Scientist: The target is a regulatory LuxR family protein from Streptomyces: MVEGSENAEKTGNDCAQPGELLRSQPPAPGDPSAINDLTRREREVLLLLSCAASNREIGQQLGIAERTAKAHLTSIMTKISVTSRTEAALFAYAHHRSIACCSTA

The starting minibinder is: PSLLERHRASGRRIARRLGALAVSLVYDEDEDVLIVLLEIRTRDVARMTRRAYRLKRRYGAEELEVQAEPDSDGSADMSANFIFSVQ

In silico complex, binder last:
Amino acid sequence: MVEGSENAEKTGNDCAQPGELLRSQPPAPGDPSAINDLTRREREVLLLLSCAASNREIGQQLGIAERTAKAHLTSIMTKISVTSRTEAALFAYAHHRSIACCSTA
Amino acid sequence: PSLLERHRASGRRIARRLGALAVSLVYDEDEDVLIVLLEIRTRDVARMTRRAYRLKRRYGAEELEVQAEPDSDGSADMSANFIFSVQ
């Protein structure tokens, strides 16, 4: 029982130190465990959203209509438990490595 | 049942007939359309695409979008998105 290395802020502590909050990013909204429930297309939409792409730009990149890109975003927001496009974008930015690296469903 | 409810039922039937692995039904009230988002795994994209277009006609979908991406193992992931006007 030696973990006394309090300098090792490597673990997910329940209570953040004040200095750590100022030096680390706040937690992103949304439920990252839901990444495994995203379809391949939904992951592609979310990655484009992390680059601040509009629904029109997402549609152009994926060869789908803008309204179809909007529909994917609506489905994503339900799965990751966010209520706004802004929250979805923050989620996508914070978790982009996991989203891009995720296995297919 | 309402036209929207009938289109939701049609979307679920299409998903079953195509063997979709995932289905999402999204109503866009601004455009007054139901969008049926399907993900399908297939070894024959051309055949599945022909099936999807037959179902588009049978159920009266306004549009169908199809994309496919082959995997390294010879199977393909395919998206089929059916758009129904709710008027």

All structures and binding outcomes here are computed predictions, and none has been measured.

What happens in the first trial, with proline in place of the binder's Asp28 and alanine in place of Glu69?

Colleague: The variant is predicted to bind more weakly. Asp28, on strand 1, loses its salt bridge to target Lys70, and Glu69, on strand 3, its bridge to target Arg40. Binder Glu31 also stops pairing with target Arg67, which binder Val33 now touches. The lost charge pairs probably matter, and the starting design remains the template for further mutations.

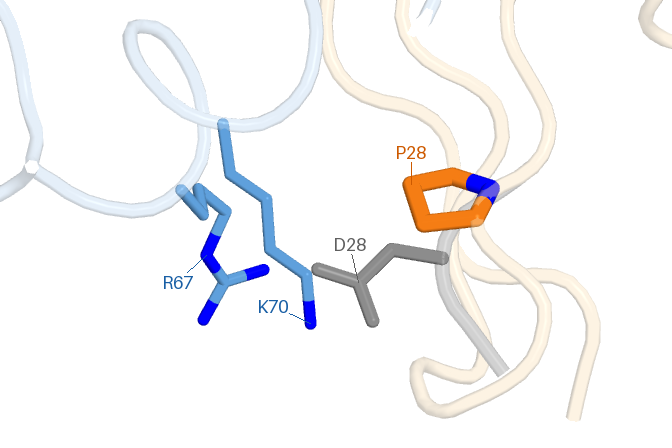
Proline in place of binder Asp28, with the old side chain gray, the new one orange, and target Arg67 and Lys70 blue. Only one of the repeated predictions is pictured each time, with dashes for its possible hydrogen bonds; only those that persist from model to model count as bonds in the text.

Scientist: What about arginine in place of Leu37 and histidine in place of Glu65?

Colleague: That comes out far behind in the prediction. In the template, Leu37 on strand 2 rests against target Ala71 and His72. Glu65 on strand 3 lies against target Ile64 and Thr68, hydrogen-bonding to Thr68 and the Ala65 backbone. The variant cannot be placed reliably, so its contacts are unknown.

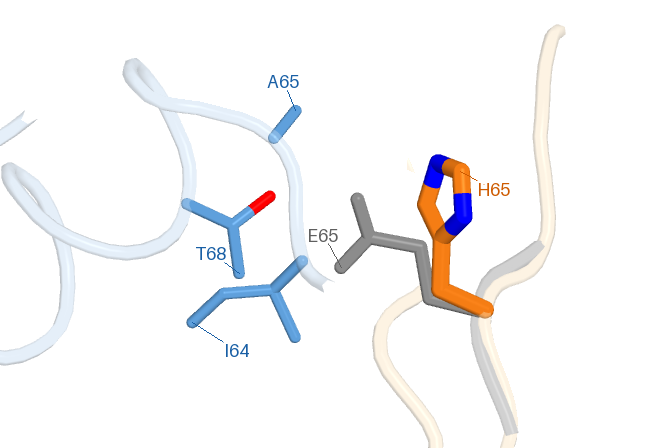
Histidine in place of binder Glu65, laid onto the template's pose beside target Ile64, Ala65 and Thr68.

Scientist: And tryptophan in place of Leu37, serine in place of Glu65 and tyrosine in place of Glu69?

Colleague: Predicted affinity falls sharply, and no dependable binding arrangement emerges. Tryptophan may crowd the target helix at Ala71, serine may be too short for glutamate's hydrogen bonds, and tyrosine lacks the charge to pair with target Arg40. Their effects cannot be separated here.

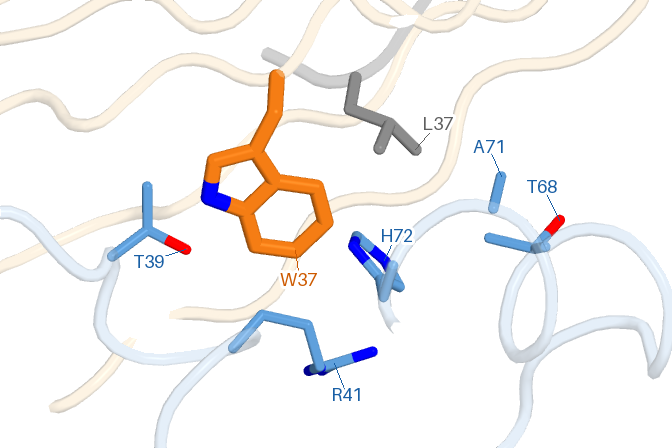
Tryptophan in place of binder Leu37, with target Thr39, Arg41, Thr68, Ala71 and His72.

Scientist: How does the binder fare with histidine in place of Ser24, valine in place of Glu65 and tyrosine in place of Gln67?

Colleague: It is predicted to bind far worse. All the replaced side chains make hydrogen bonds, including Ser24 on strand 1 to target Ser75, and Gln67 on strand 3 to target Arg41 and the Gly63 backbone. Disturbing that network may be why the variant's position is uncertain.

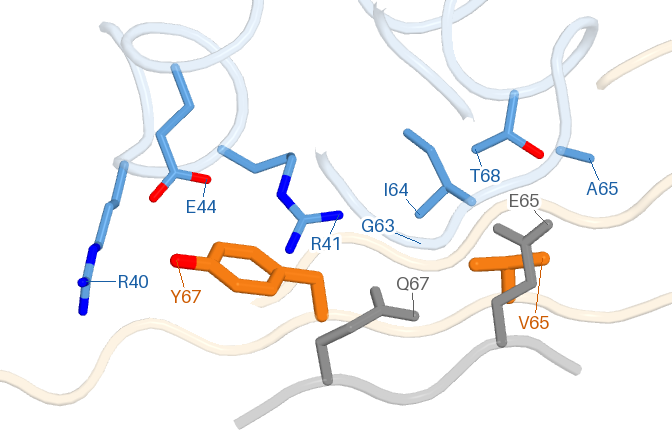
Valine in place of binder Glu65 and tyrosine in place of Gln67, with target residues including Arg41, Gly63, Ala65 and Thr68.

Scientist: What does leucine in place of Glu65 do alone?

Colleague: It is computed to be strongly unfavorable, leaving no trustworthy model of the complex. Leucine offers nonpolar bulk but cannot accept hydrogen bonds from target Thr68 or the Ala65 backbone. That suggests the glutamate's polar tip helps hold the binder in position.

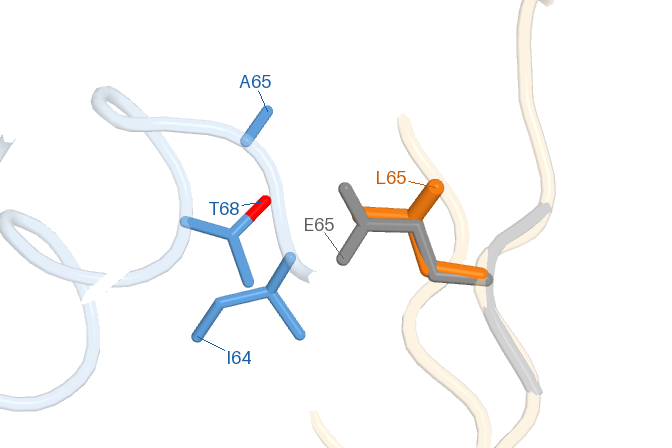
Leucine in place of binder Glu65, laid onto the template's pose beside target Ile64, Ala65 and Thr68.

Scientist: And tryptophan in place of Glu62, on the same strand?

Colleague: Predicted binding is much weaker. Glu62 only grazes target Arg67, and tryptophan finds no lasting contact. Elsewhere, binder Glu63 loses its salt bridge to target Arg67, and binder Asp28 its close fit against target Lys70. Binder Gln67 takes over from Glu65 against target Ile64. The harm may therefore be indirect.

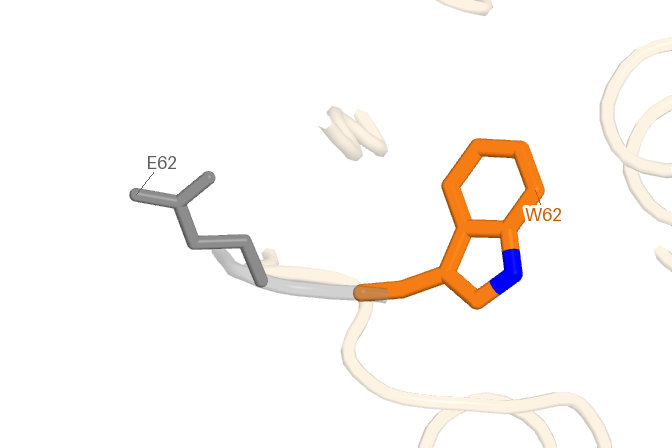
Tryptophan in place of binder Glu62, with the old binder laid onto the new pose and no target residue near enough to draw.

Scientist: What comes of glutamine in place of Glu65 and arginine in place of Ile83?

Colleague: This trial comes out far behind in the prediction, with the binding geometry unresolved. Glutamine keeps Glu65's length but drops its charge. Ile83, on strand 4, brushes target Arg67 and Thr68, so an arginine there could meet charge repulsion. Either mutation could be responsible.

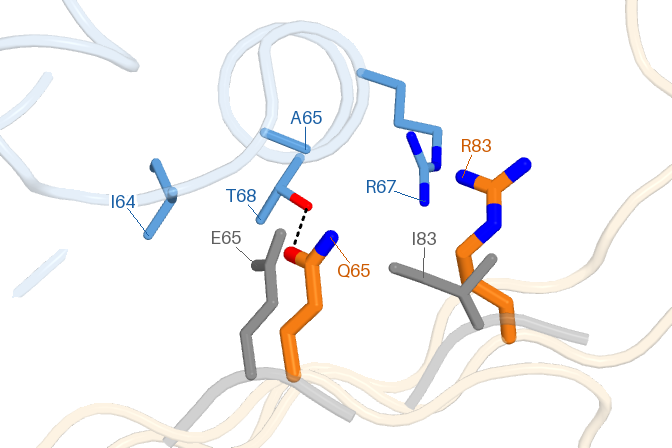
Glutamine in place of binder Glu65 and arginine in place of Ile83, with target Ile64, Ala65, Arg67 and Thr68.

Scientist: What about methionine in place of Ile83?

Colleague: Predicted affinity rises, and this becomes the template. Methionine settles against target Arg67, which isoleucine hardly reaches, plausibly because it is longer and more flexible. The gain comes although binder Glu31 loses its bridge to that arginine, binder Asp28 sits less closely on target Lys70, and binder Glu69 nears the like-charged target Glu44.

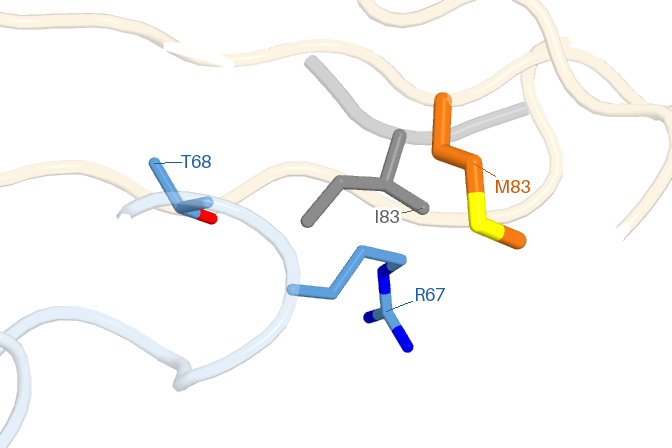
Methionine in place of binder Ile83, with target Arg67 and Thr68.

Scientist: And serine in place of Ala22 with serine in place of Asp77?

Colleague: The variant is predicted to bind more tightly, so both mutations carry forward. Position 22, on strand 1, skims target Thr39 either way. Position 77, on strand 4, gives up its salt bridge to target Arg40, but binder Asp71 forms one instead. Binder Gln67 also regains its hydrogen bond to target Arg41 and adds one to the target's Leu62 backbone. These rearrangements may explain the benefit.

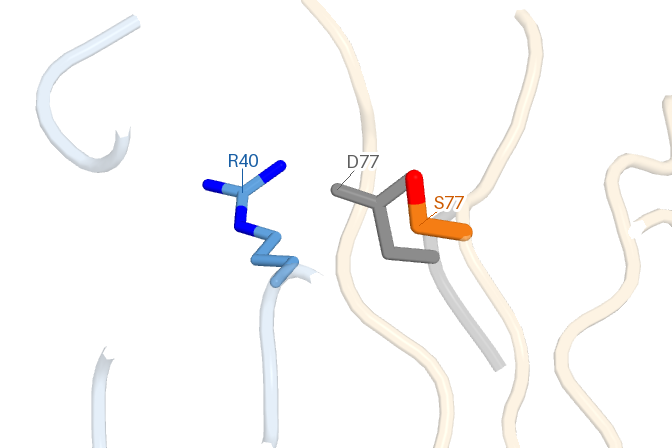
Serine in place of binder Asp77, with target Arg40.

Scientist: How about lysine in place of Glu31 and arginine in place of Gln67?

Colleague: Predicted affinity falls steeply. In this template, the loop residue Glu31 again pairs with target Arg67, and lysine loses that contact. The binder's new arginine keeps the hydrogen bond to target Leu62 but loses those to Gly63 and Arg41, and sits near Arg41's positive charge. Added positive charge seems poorly suited to this basic surface.

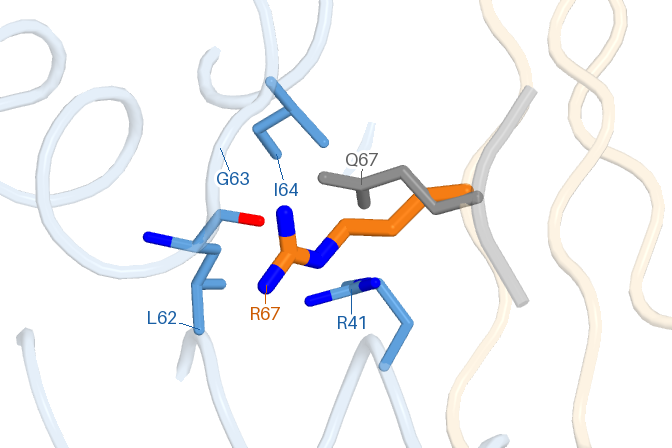
Arginine in place of binder Gln67, with target Arg41, Leu62, Gly63 and Ile64.

Scientist: What happens with alanine in place of Asp30 and glycine in place of Glu69?

Colleague: The pair is computed to be unfavorable. Glycine removes the like charge near target Glu44, and binder Val26 gains contact with target Ser75. However, the binder loop loses Asp30's salt bridge to target Lys70, and binder Asp71 loses its bridge to target Arg40. Those losses probably outweigh any relief.

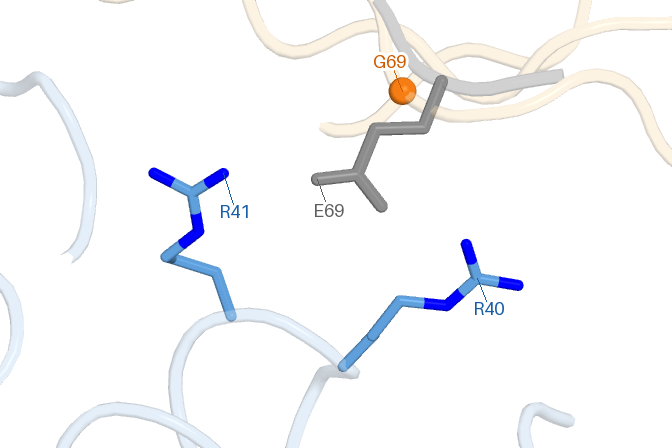
Glycine in place of binder Glu69, with target Arg40 and Arg41.

Scientist: And tryptophan in place of Val26, on strand 1?

Colleague: It is predicted to bind much worse. Valine sits against target Ala71 and Thr74, and tryptophan keeps those contacts while reaching Ser75 too. The contacts alone do not explain the drop, though the large ring may fit awkwardly against the helix.

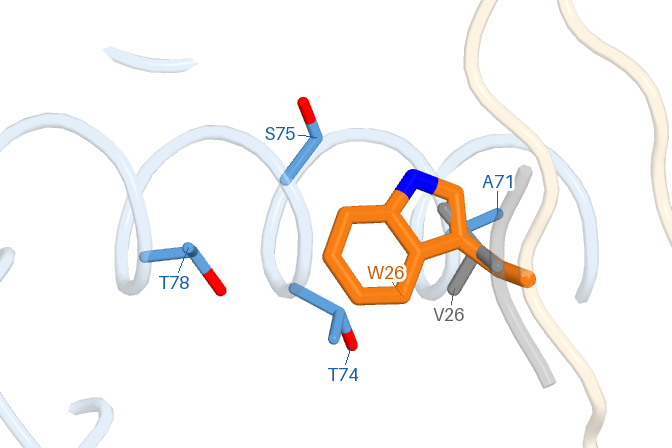
Tryptophan in place of binder Val26, with target Ala71, Thr74, Ser75 and Thr78.

Scientist: What about valine in place of Leu37, lysine in place of Glu63 and aspartate in place of Glu65?

Colleague: That comes out far behind in the prediction, without a credible placement on the target. Valine and aspartate preserve the old chemistry but may fall short of their partners, while lysine reverses a charge that pairs with target Arg67. No single mutation can be blamed.

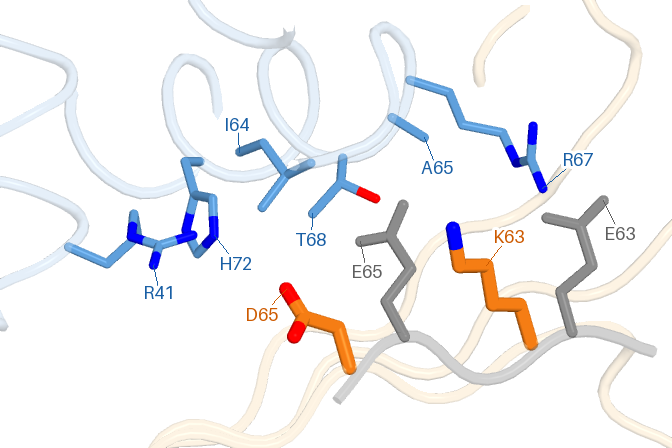
Aspartate in place of binder Glu65 and lysine in place of Glu63, with target residues including Ala65, Arg67 and Thr68.

Scientist: How does phenylalanine in place of Leu37 fare?

Colleague: Predicted binding is far weaker, and where the binder sits becomes unclear. Phenylalanine is hydrophobic too, but its rigid ring may not fit the space leucine fills beside target Ala71 and His72.

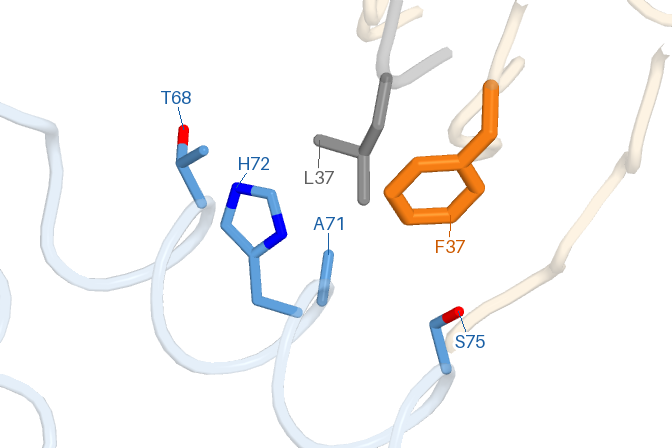
Phenylalanine in place of binder Leu37, with target Thr68, Ala71, His72 and Ser75.

Scientist: And leucine in place of Asp71, asparagine in place of Ser79 and valine in place of Asn81?

Colleague: Together they come out ahead in the prediction and join the template. Binder position 71, on strand 3, trades its salt bridge with target Arg40 for a faint touch, while binder Glu39 gains a hydrogen bond to that arginine's backbone. On strand 4, Asn79 just reaches target Arg41, where serine has no regular partner. Val81 lies against target Thr68 as asparagine does, perhaps suiting its methyl group better, but no mutation is isolated.

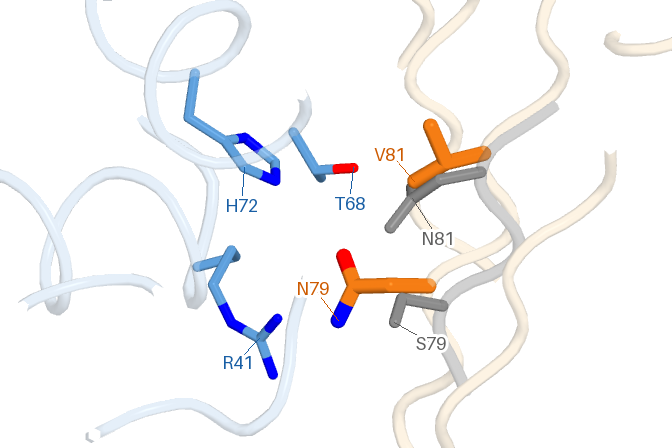
Valine in place of binder Asn81 and asparagine in place of Ser79, with target Arg41, Thr68 and His72.

Scientist: What does isoleucine in place of Leu37 do?

Colleague: It is computed to be strongly unfavorable. Isoleucine still meets target Ala71 and His72, but binder Glu65 no longer nestles against target Thr68. Since the two side chains are isomers, shape appears to matter here beyond size and hydrophobicity.

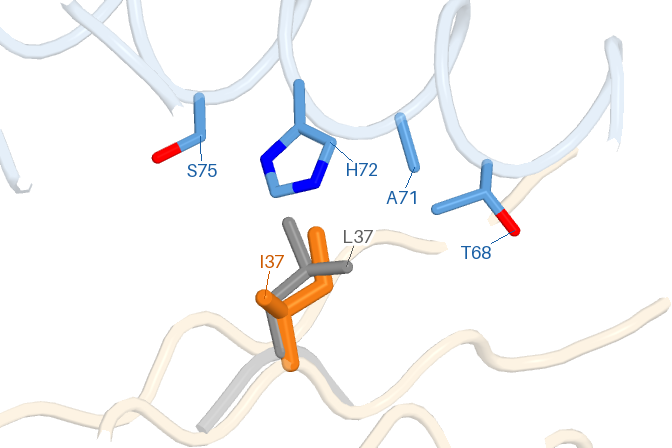
Isoleucine in place of binder Leu37, with target Thr68, Ala71, His72 and Ser75.

Scientist: And methionine in place of Ile35, tryptophan in place of Glu39 and arginine in place of Gln67?

Colleague: Predicted affinity falls a long way, and the complex is too uncertain to assign new contacts. On the template's strand 2, Ile35 lies against target Arg67 and Ala71, and Glu39 meets target Thr39 and the Arg40 backbone. Tryptophan could forfeit that backbone hydrogen bond, and arginine could repel target Arg41.

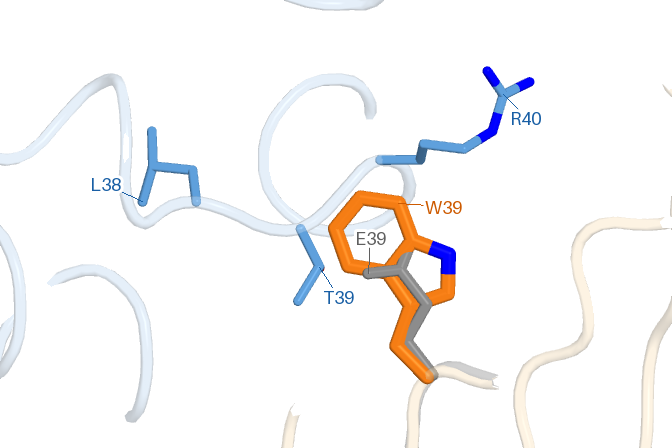
Tryptophan in place of binder Glu39, laid onto the template's pose beside target Leu38, Thr39 and Arg40.

Scientist: Which design ranks best overall?

Colleague: The template carrying Ser22, Leu71, Ser77, Asn79, Val81 and Met83, which is predicted to bind far better than the start: PSLLERHRASGRRIARRLGALSVSLVYDEDEDVLIVLLEIRTRDVARMTRRAYRLKRRYGAEELEVQAEPLSDGSASMNAVFMFSVQ

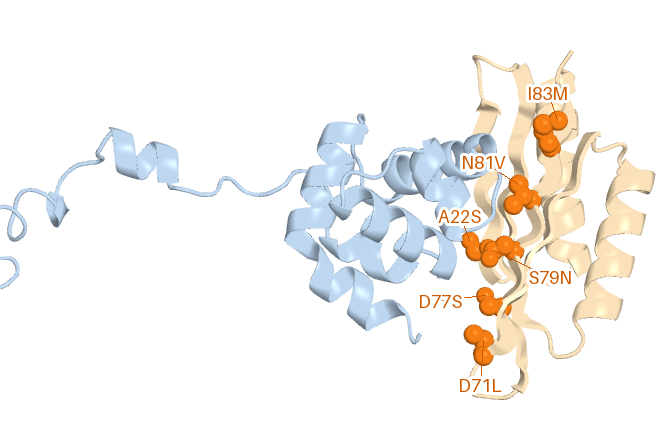
The whole final complex, with the target pale blue, the binder pale orange and side chains that differ from the start as orange spheres.

Scientist: So what does this target want from a binder?

Colleague: The predictions favor a sheet that lays moderately sized nonpolar side chains, Val26, Ile35, Leu37, Val81 and Met83, against the target helix running through Arg67 and Ala71. They also favor hydrogen bonds from binder Glu65, supported by Gln67, Ser24 and Glu39. Around these, acidic residues complement the target's positive charges: binder Asp28 and Asp30 for target Lys70, binder Glu31 and Glu63 for target Arg67, and binder Glu69 for target Arg40, whose partner can vary.

They disfavor every tested variant that replaces the binder's Leu37 or Glu65, along with tryptophan at positions 26 or 62. Combinations that remove an acidic partner of target Lys70, or add positive charge near the target's arginines, are also predicted to bind worse.